# Interface mutations in a nanobody designed against a bacterial glyoxalase family protein

The target is a bacterial glyoxalase/bleomycin resistance protein/dioxygenase.

Target sequence: MDEQPYAAAITFVPVADLHASAVCYGAALGLPLVLDQGGIHIYRVARGGYLGLCQQAAPPIADDRLILTIVTADVDAVYQRLVAAGITTDGPPRENPRYRIYHFFARDPDGYRLEVQRFLHPFDGDERQTR

Starting nanobody, numbered sequentially along the chain: QVQLQESGGGLVQAGGSLRLSCTTSGFTSSFTNTSWFRQAPGEEREFVGAIFTALNYTDYADSVKGRFTISRDNAKNTFYLQMNSLKTEDTAVYYCAAGPGFFLRRRKNVKYWGQGTQVTVSS

A model of the two together, with the target as the first chain:
């Protein structure tokens, strides 16, 4: 068992409307909502990994320097579900041989870059490969 | 040409139930998401609820959550608003609405409106 002092990581981003975000992250991606504190929602992305959303009336414009990446074996299925939900994507999943991944990009309701991928090599954080 | 037509409004006692229908026509597949709004006299139209059909997901205003239910009958191109435990505060003209995207709570994002149906809840 690895010894570490940290139980989890949460990435917080500002959003215009938590209800619009819930359609993307809750309904389309199927992430469980694990905390609702009115103007703050936290979704569990994976064991120990969370996405926090902070509602602001005039949030900053989404910055392309940030990529919200979700790692899953089920890249094709997630792609079909996001497309069916009307989420903008950069096209179907494809291999990227430089980084040895199979992935696609989408935009969430606020315009944040969302990446859905799997590794084409062993990755210690991939529970299906490490268990 | 997109058309939305509400029906089922009327007079009902507080605590009672009523079901509204919205029949849709002229939609392309990109307008499968609909919402309900309502407008009381002297007020702006306010969001009641929405259905995102491809996701089988519904969203409700806090004031109606637990009392109102939105559903769809794809065979009849009809959306329903089931209103239970009605209160006098629910008295309003109810509109079905459609628009693109995820921001169905916002009146400004609605592209198409129905003509409205009156619901009156008596004490």
């Amino acid at each position: 068992m690895d010894e570490q002092p940290y139980a989890a990581a949460i990435t917080f981003v500002p959003v215009a409307d938590l209800h619009a975000s819930a359609v993307c992250y809750g309904a389309a991606l199927g992430l469980p909502l694990v905390l609702d504190q009115g103007g703050i929602h936290i979704y569990r992305v994976a064991r120990g990994g969370y996405l926090g959303l902070c509602q602001q009336a005039a949030p900053p414009i989404a910055d392309d320097r940030l990529i919200l990446t979700i790692v899953t074996a089920d890249v094709d299925a997630v792609y079909q579900r996001l497309v069916a939900a009307g989420i903008t994507t950069d096209g179907p999943p494809r291999e990227n041989p430089r980084y040895r991944i199979y992935h696609f990009f989408a935009r969430d309701p606020d315009g944040y870059r969302l990446e859905v991928q799997r590794f084409l090599h062993p990755f210690d954080g991939d529970e299906r490969q490490t268990r | 040409q997109v058309q939305l037509q509400e029906s089922g409004g009327g007079l009902v006692q507080a605590g009672g139930s009523l079901r509204l229908s919205c029949t849709t026509s002229g939609f392309t597949s990109s307008f499968t998401n609909t919402s309900w709004f309502r407008q009381a006299p002297g007020e702006e139209r306010e969001f009641v609820g929405a259905i995102f059909t491809a996701l089988n997901y519904t969203d409700y205003a806090d004031s109606v959550k637990g009392r109102f239910t939105i559903s769809r009958d794809n065979a009849k191109n009809t959306f329903y608003l089931q209103m239970n435990s009605l209160k006098t505060e629910d008295t309003a003209v109810y509109y079905c609405a459609a628009g693109p995207g995820f921001f169905l709570r916002r009146r400004k994002n609605v592209k198409y409106w129905g003509q409205g149906t009156q619901v009156t809840v008596s004490s």

All structures and effects are computed rather than measured, with each effect drawn from a comparison of predicted interfaces.

## 1. P100R/F102V

The first candidate carries two mutations in CDR3. P100 has no stable contact with the target, whereas F102 rests against target residues A20, V23, I87 and P109. The candidate is a better predicted binder than the starting nanobody and becomes the parent sequence.

V102 keeps the same nonpolar partners, and R100 only grazes target V83 and G86. Elsewhere, binder F52 gains target A85, binder L104 reaches target V23, and binder R106 forms a salt bridge with target D17. A smaller side chain at 102, or a backbone freed of proline, may let the loop settle better, but this comparison cannot separate the two.

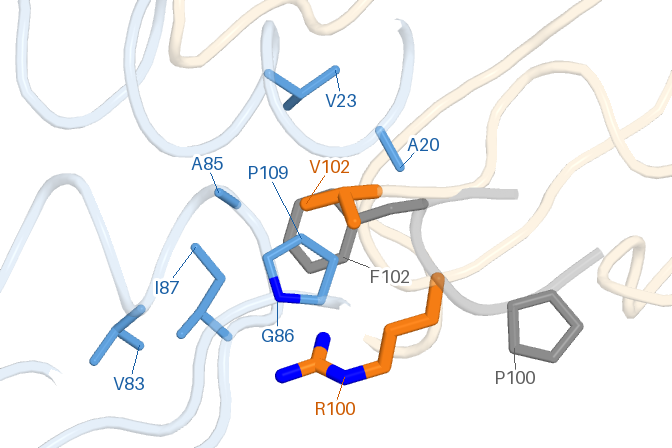
P100R/F102V beside target A20, V23, V83, G86, I87 and P109, with old side chains in gray, new ones in orange and target residues in blue. In every panel, a dashed line is a polar contact in that particular model; the text goes by what most predictions agree on, which may be fewer bonds.

## 2. Y57P

In CDR2, Y57 lies against V23 and A27, both helical residues of the target. Proline here is predicted to weaken binding greatly, and the parent sequence is kept. The nanobody can no longer be placed reliably. Proline removes the aromatic surface and restricts the backbone, and either change could be responsible.

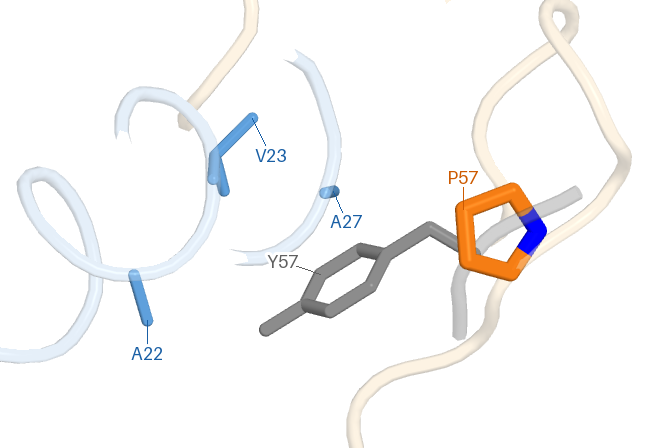
Y57P laid onto the parent's pose, with target A22, V23 and A27.

## 3. F52Q/R100S

This candidate replaces F52 of CDR2, which contacts target V23 and A85, and R100, which skims target V83 and G86. The calculation strongly disfavors the pair, so neither is retained. No dependable binding geometry emerges. A polar amide is plausibly a poor substitute for a ring between two nonpolar residues, although R100S may also contribute.

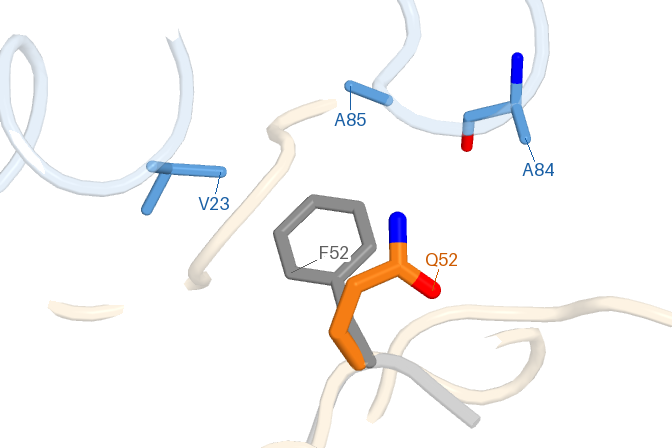
F52Q laid onto the parent's pose, with target V23, A84 and A85.

## 4. L55I/Y57R

Both mutations fall in CDR2, where L55 touches target A27, A28 and A85, and Y57 covers target V23 and A27. The result is a far poorer predicted binder and is set aside. Its position on the target is uncertain. Isoleucine branches closer to the backbone and arginine brings charge to a nonpolar patch, so altered shape, altered polarity or both may be at fault.

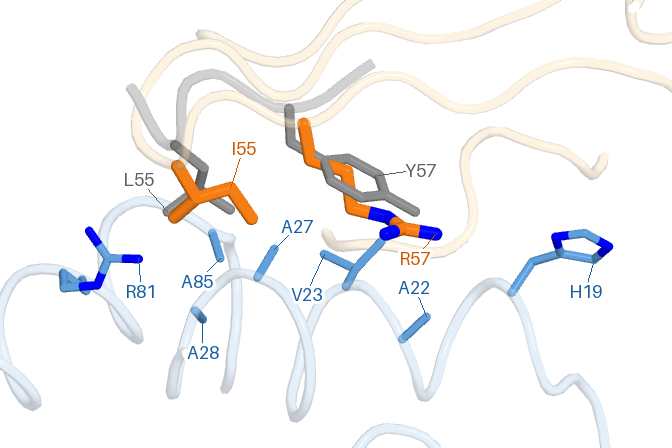
L55I/Y57R near target H19, V23, A27, A28, R81 and A85.

## 5. F103R/R107E

Within CDR3, F103 sits against target A20 and P109, while binder R107 has no lasting target contact. Together the mutations are predicted to be neutral, and the parent sequence stands.

R103 contacts the same residues, perhaps through the aliphatic part of its side chain, and E107 finds no steady partner. Binder A54 gains target A84, while binder F52, L104 and R106 lose target A85, V23 and D17, respectively. An aromatic ring thus seems dispensable at 103, at least alongside R107E.

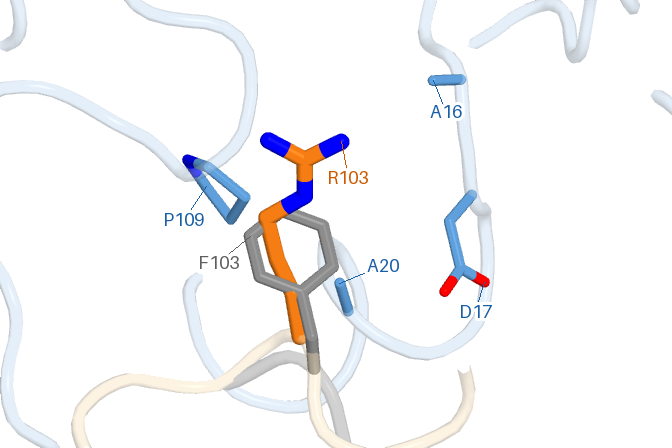
F103R with target A16, D17, A20 and P109.

## 6. F52N/V102L

Here the mutations affect two residues that share target V23: F52 also meets target A85, and V102 meets target A20, I87 and P109. This combination is predicted to be highly deleterious and is dropped. With no trustworthy model of the complex, the cause remains open. Asparagine may offer too little nonpolar surface, and leucine may crowd the space that valine occupies.

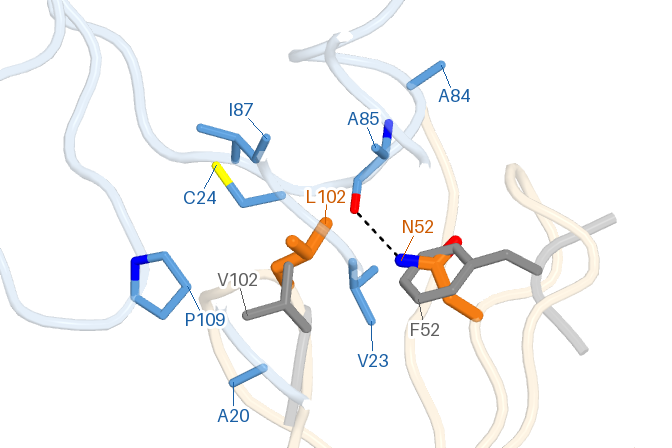
F52N/V102L among target A20, V23, A85, I87 and P109.

## 7. T32L

T32, in CDR1, makes only glancing contact with target A84, A85 and G86. Leucine is predicted to strengthen binding, and T32L joins the parent sequence. L32 itself has no consistent target contact in this model, but its neighbor F31 now rests on target A84. The benefit may therefore be indirect, arising from a shift in CDR1.

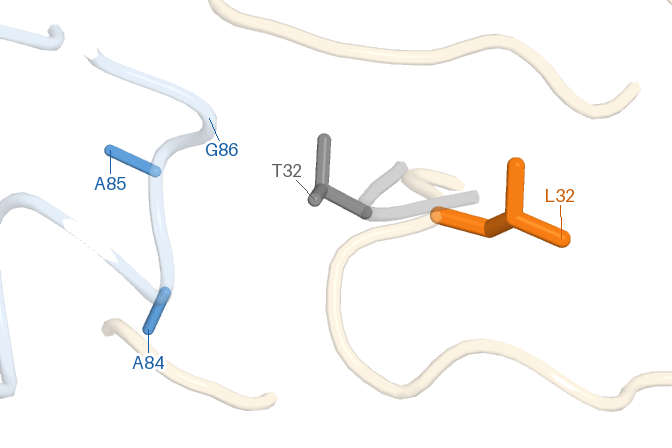
T32L next to target A84, A85 and G86.

## 8. F52L

In the updated parent sequence, F52 spans target V23, A84 and A85. Mutating it alone to leucine gives a much poorer predicted binder, so phenylalanine stays. L52 only brushes target V23, and binder F31 loses target A84. Hydrophobicity alone appears insufficient here, probably because bridging these residues takes the reach and broad face of the ring.

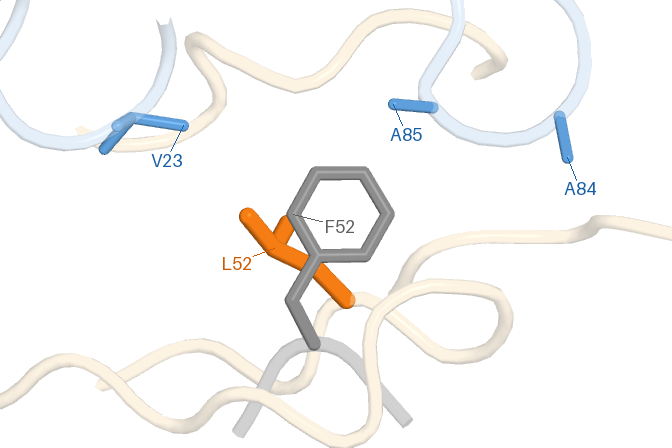
F52L with target V23, A84 and A85.

## 9. G101K

G101 of CDR3 lies in marginal contact with target A85. Lysine is heavily disfavored by the calculation and is not carried forward. The prediction yields no reliable arrangement of the two proteins. There may be little room for a long side chain, or the loop may need a backbone conformation that glycine adopts most easily.

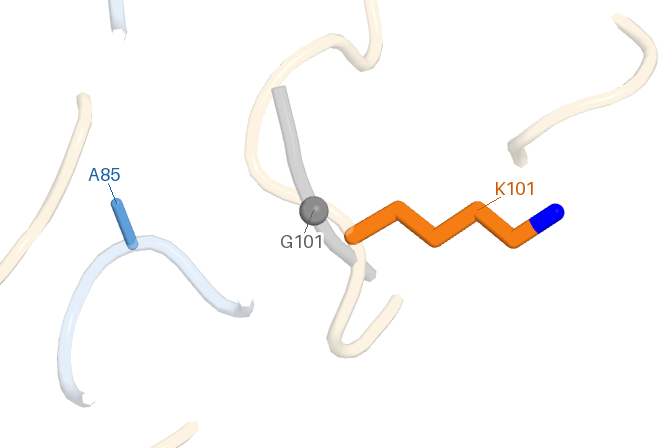
G101K laid onto the parent's pose, beside target A85.

## 10. R105Y

Further along CDR3, R105 leans on target H19. Tyrosine is predicted to weaken binding substantially, leaving the parent sequence unchanged.

Y105 touches target H19, A20 and V23, and binder D59 gains a hydrogen bond to target H19. However, binder F52 loses target A84 and A85, and binder L55 loses target A27. The added local contacts seem to come at the expense of CDR2 packing.

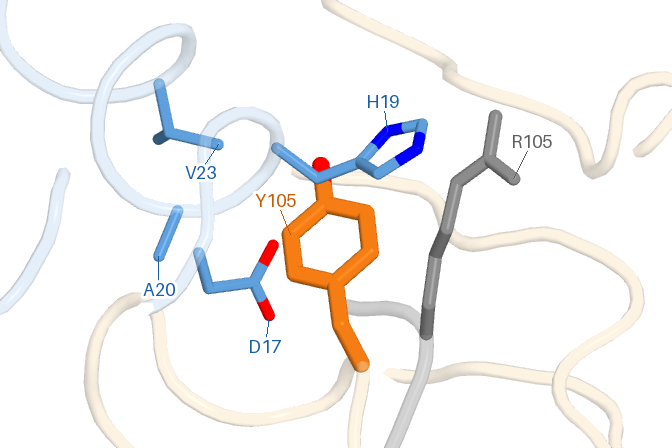
R105Y near target D17, H19, A20 and V23.

## 11. V102F

This mutation restores the starting residue at 102, where valine contacts target A20, V23, I87 and P109. The reversion is predicted to be strongly deleterious, and valine is retained.

Phenylalanine keeps those partners and adds target C24 and D108, while binder N33 forms a hydrogen bond to the backbone of target A85. Yet binder F31 loses target A84, and binder F52 loses target A84 and A85. The larger side chain may prop the other loops away from the surface. Because position 102 changes alone, this supports a contribution from F102V in the first candidate, while the effect of P100R remains unresolved.

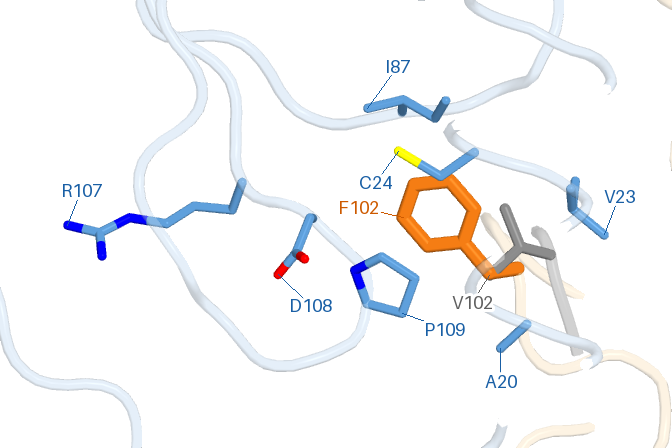
V102F among target A20, V23, C24, I87, D108 and P109.

## 12. R105L

Leucine now replaces R105, the arginine that lies against target H19. The candidate is a far poorer predicted binder and is discarded. Its placement is too uncertain for contacts to be read. Since neither tyrosine nor leucine substitutes for arginine, the position may depend on its length, charge or hydrogen-bonding ability.

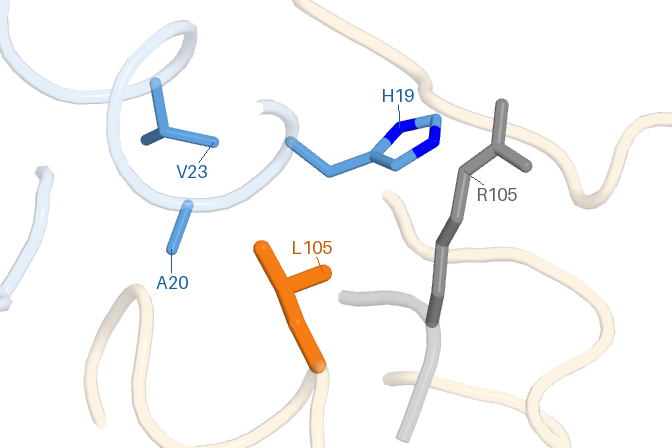
R105L with target H19, A20 and V23.

## 13. L104Y

The adjacent CDR3 residue, L104, contacts target V23. Tyrosine is predicted to be beneficial, and this candidate becomes the parent sequence.

Y104 keeps target V23 and extends to target H19, suggesting that its ring can cover the valine and the histidine together. Binder L55 gains target A84 as binder F31 and F52 lose it, and binder V102 loses target I87. The gain therefore accompanies a redistribution of contacts across the loops.

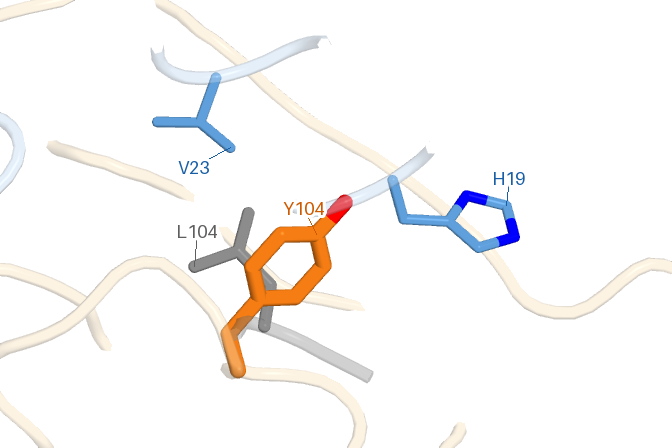
L104Y beside target H19 and V23.

## 14. L32T

L32, which now rests on target A84, is returned to the starting threonine. The calculation shows no clear preference, so leucine remains. T32 contacts target A85 instead, and binder V102 regains target I87. The earlier advantage of leucine appears to depend on context, since it is no longer evident once Y104 is present.

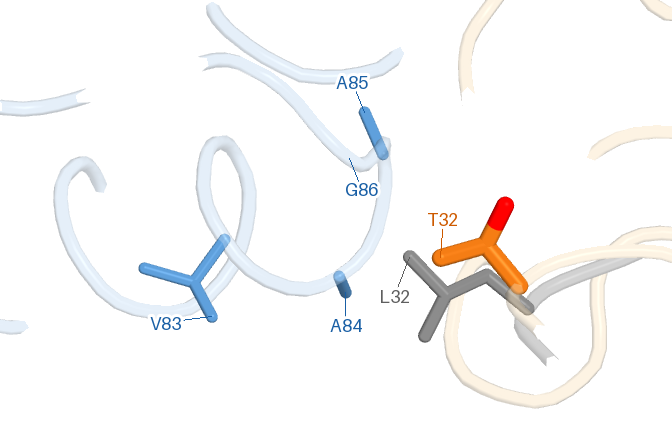
L32T with target V83, A84, A85 and G86.

## 15. F52L in the Y104 background

F52 touches target V23 and A85 in the current parent sequence. Leucine is again predicted to weaken binding, though less severely than before, and is not adopted.

L52 holds only target V23. Binder F31 gains target V83 and A84, but binder L55, F103 and Y104 lose target A84, D17 and H19, respectively. In both backgrounds, leucine seems unable to span the gap from V23 to A85 on the target.

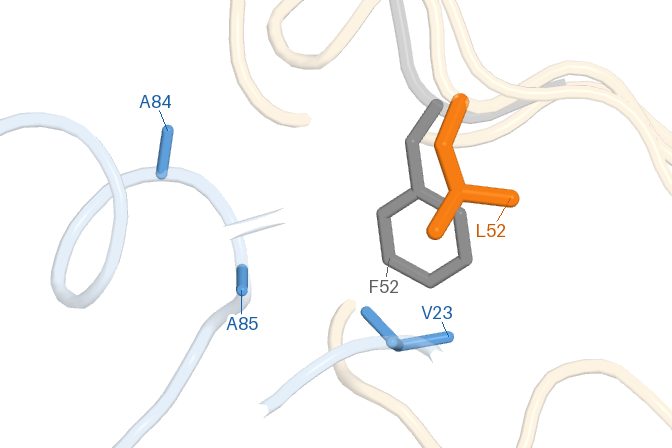
F52L near target V23, A84 and A85.

## 16. G101K in the Y104 background

G101 still makes only faint contact with target A85. Introducing lysine produces a much poorer predicted binder, and glycine is kept. K101 finds no stable target partner, and binder L55 loses target A84. These modest contact changes do not explain so large a penalty, which may instead reflect crowding or strain in the loop.

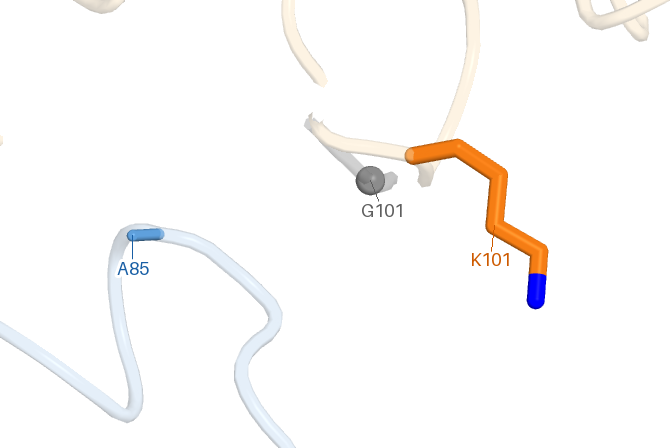
G101K beside target A85.

## The resulting design and the preferences of the target

The best design is candidate 13, which carries T32L/P100R/F102V/L104Y. It is a far better predicted binder than the starting nanobody, and its interface is modelled with moderate confidence.

Final sequence: QVQLQESGGGLVQAGGSLRLSCTTSGFTSSFLNTSWFRQAPGEEREFVGAIFTALNYTDYADSVKGRFTISRDNAKNTFYLQMNSLKTEDTAVYYCAAGRGVFYRRRKNVKYWGQGTQVTVSS

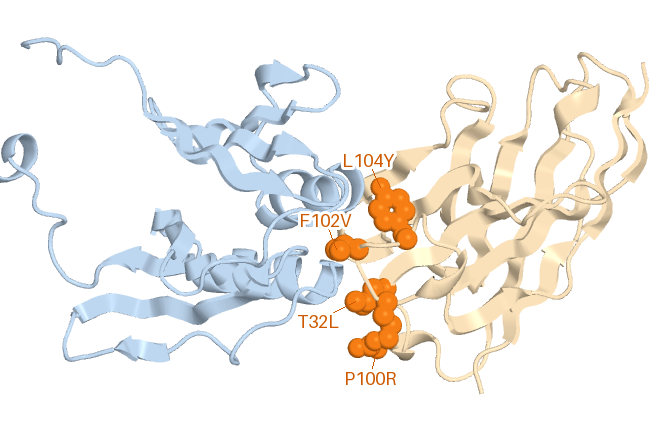
The whole final complex, with the target in pale blue, the binder in pale orange and side chains that differ from the start as orange spheres.

The predictions favor a binder that covers a largely nonpolar, helical surface, formed by target A20, V23, A27, A28, A84 and A85, with target P109 in a neighboring loop. CDR2 and CDR3 carry most of this interface. In CDR2, phenylalanine is preferred at 52, where it bridges target V23 and A85. L55 and Y57 extend the nonpolar coverage and are best retained, although the evidence is limited to a double mutation and a proline substitution.

In CDR3, the calculation favors glycine at 101, a compact valine at 102, tyrosine at 104 and arginine at 105. The polar edge of the site is met by binder Y104 and R105 against target H19, and by a salt bridge from binder R106 to target D17. Binder positions 32 and 103 appear more permissive: threonine matches leucine at 32 in the final background, and arginine is tolerated at 103 together with R107E.

The predictions argue against leucine at 52, proline at 57, lysine at 101, phenylalanine at 102, and tyrosine or leucine at 105. Polar replacements at 52 are also suspect, though they occur only in double mutants. More generally, a side chain that gains contacts of its own can still be disfavored, as with V102F and R105Y, so each mutation should be judged by how well CDR2 and CDR3 stay seated together.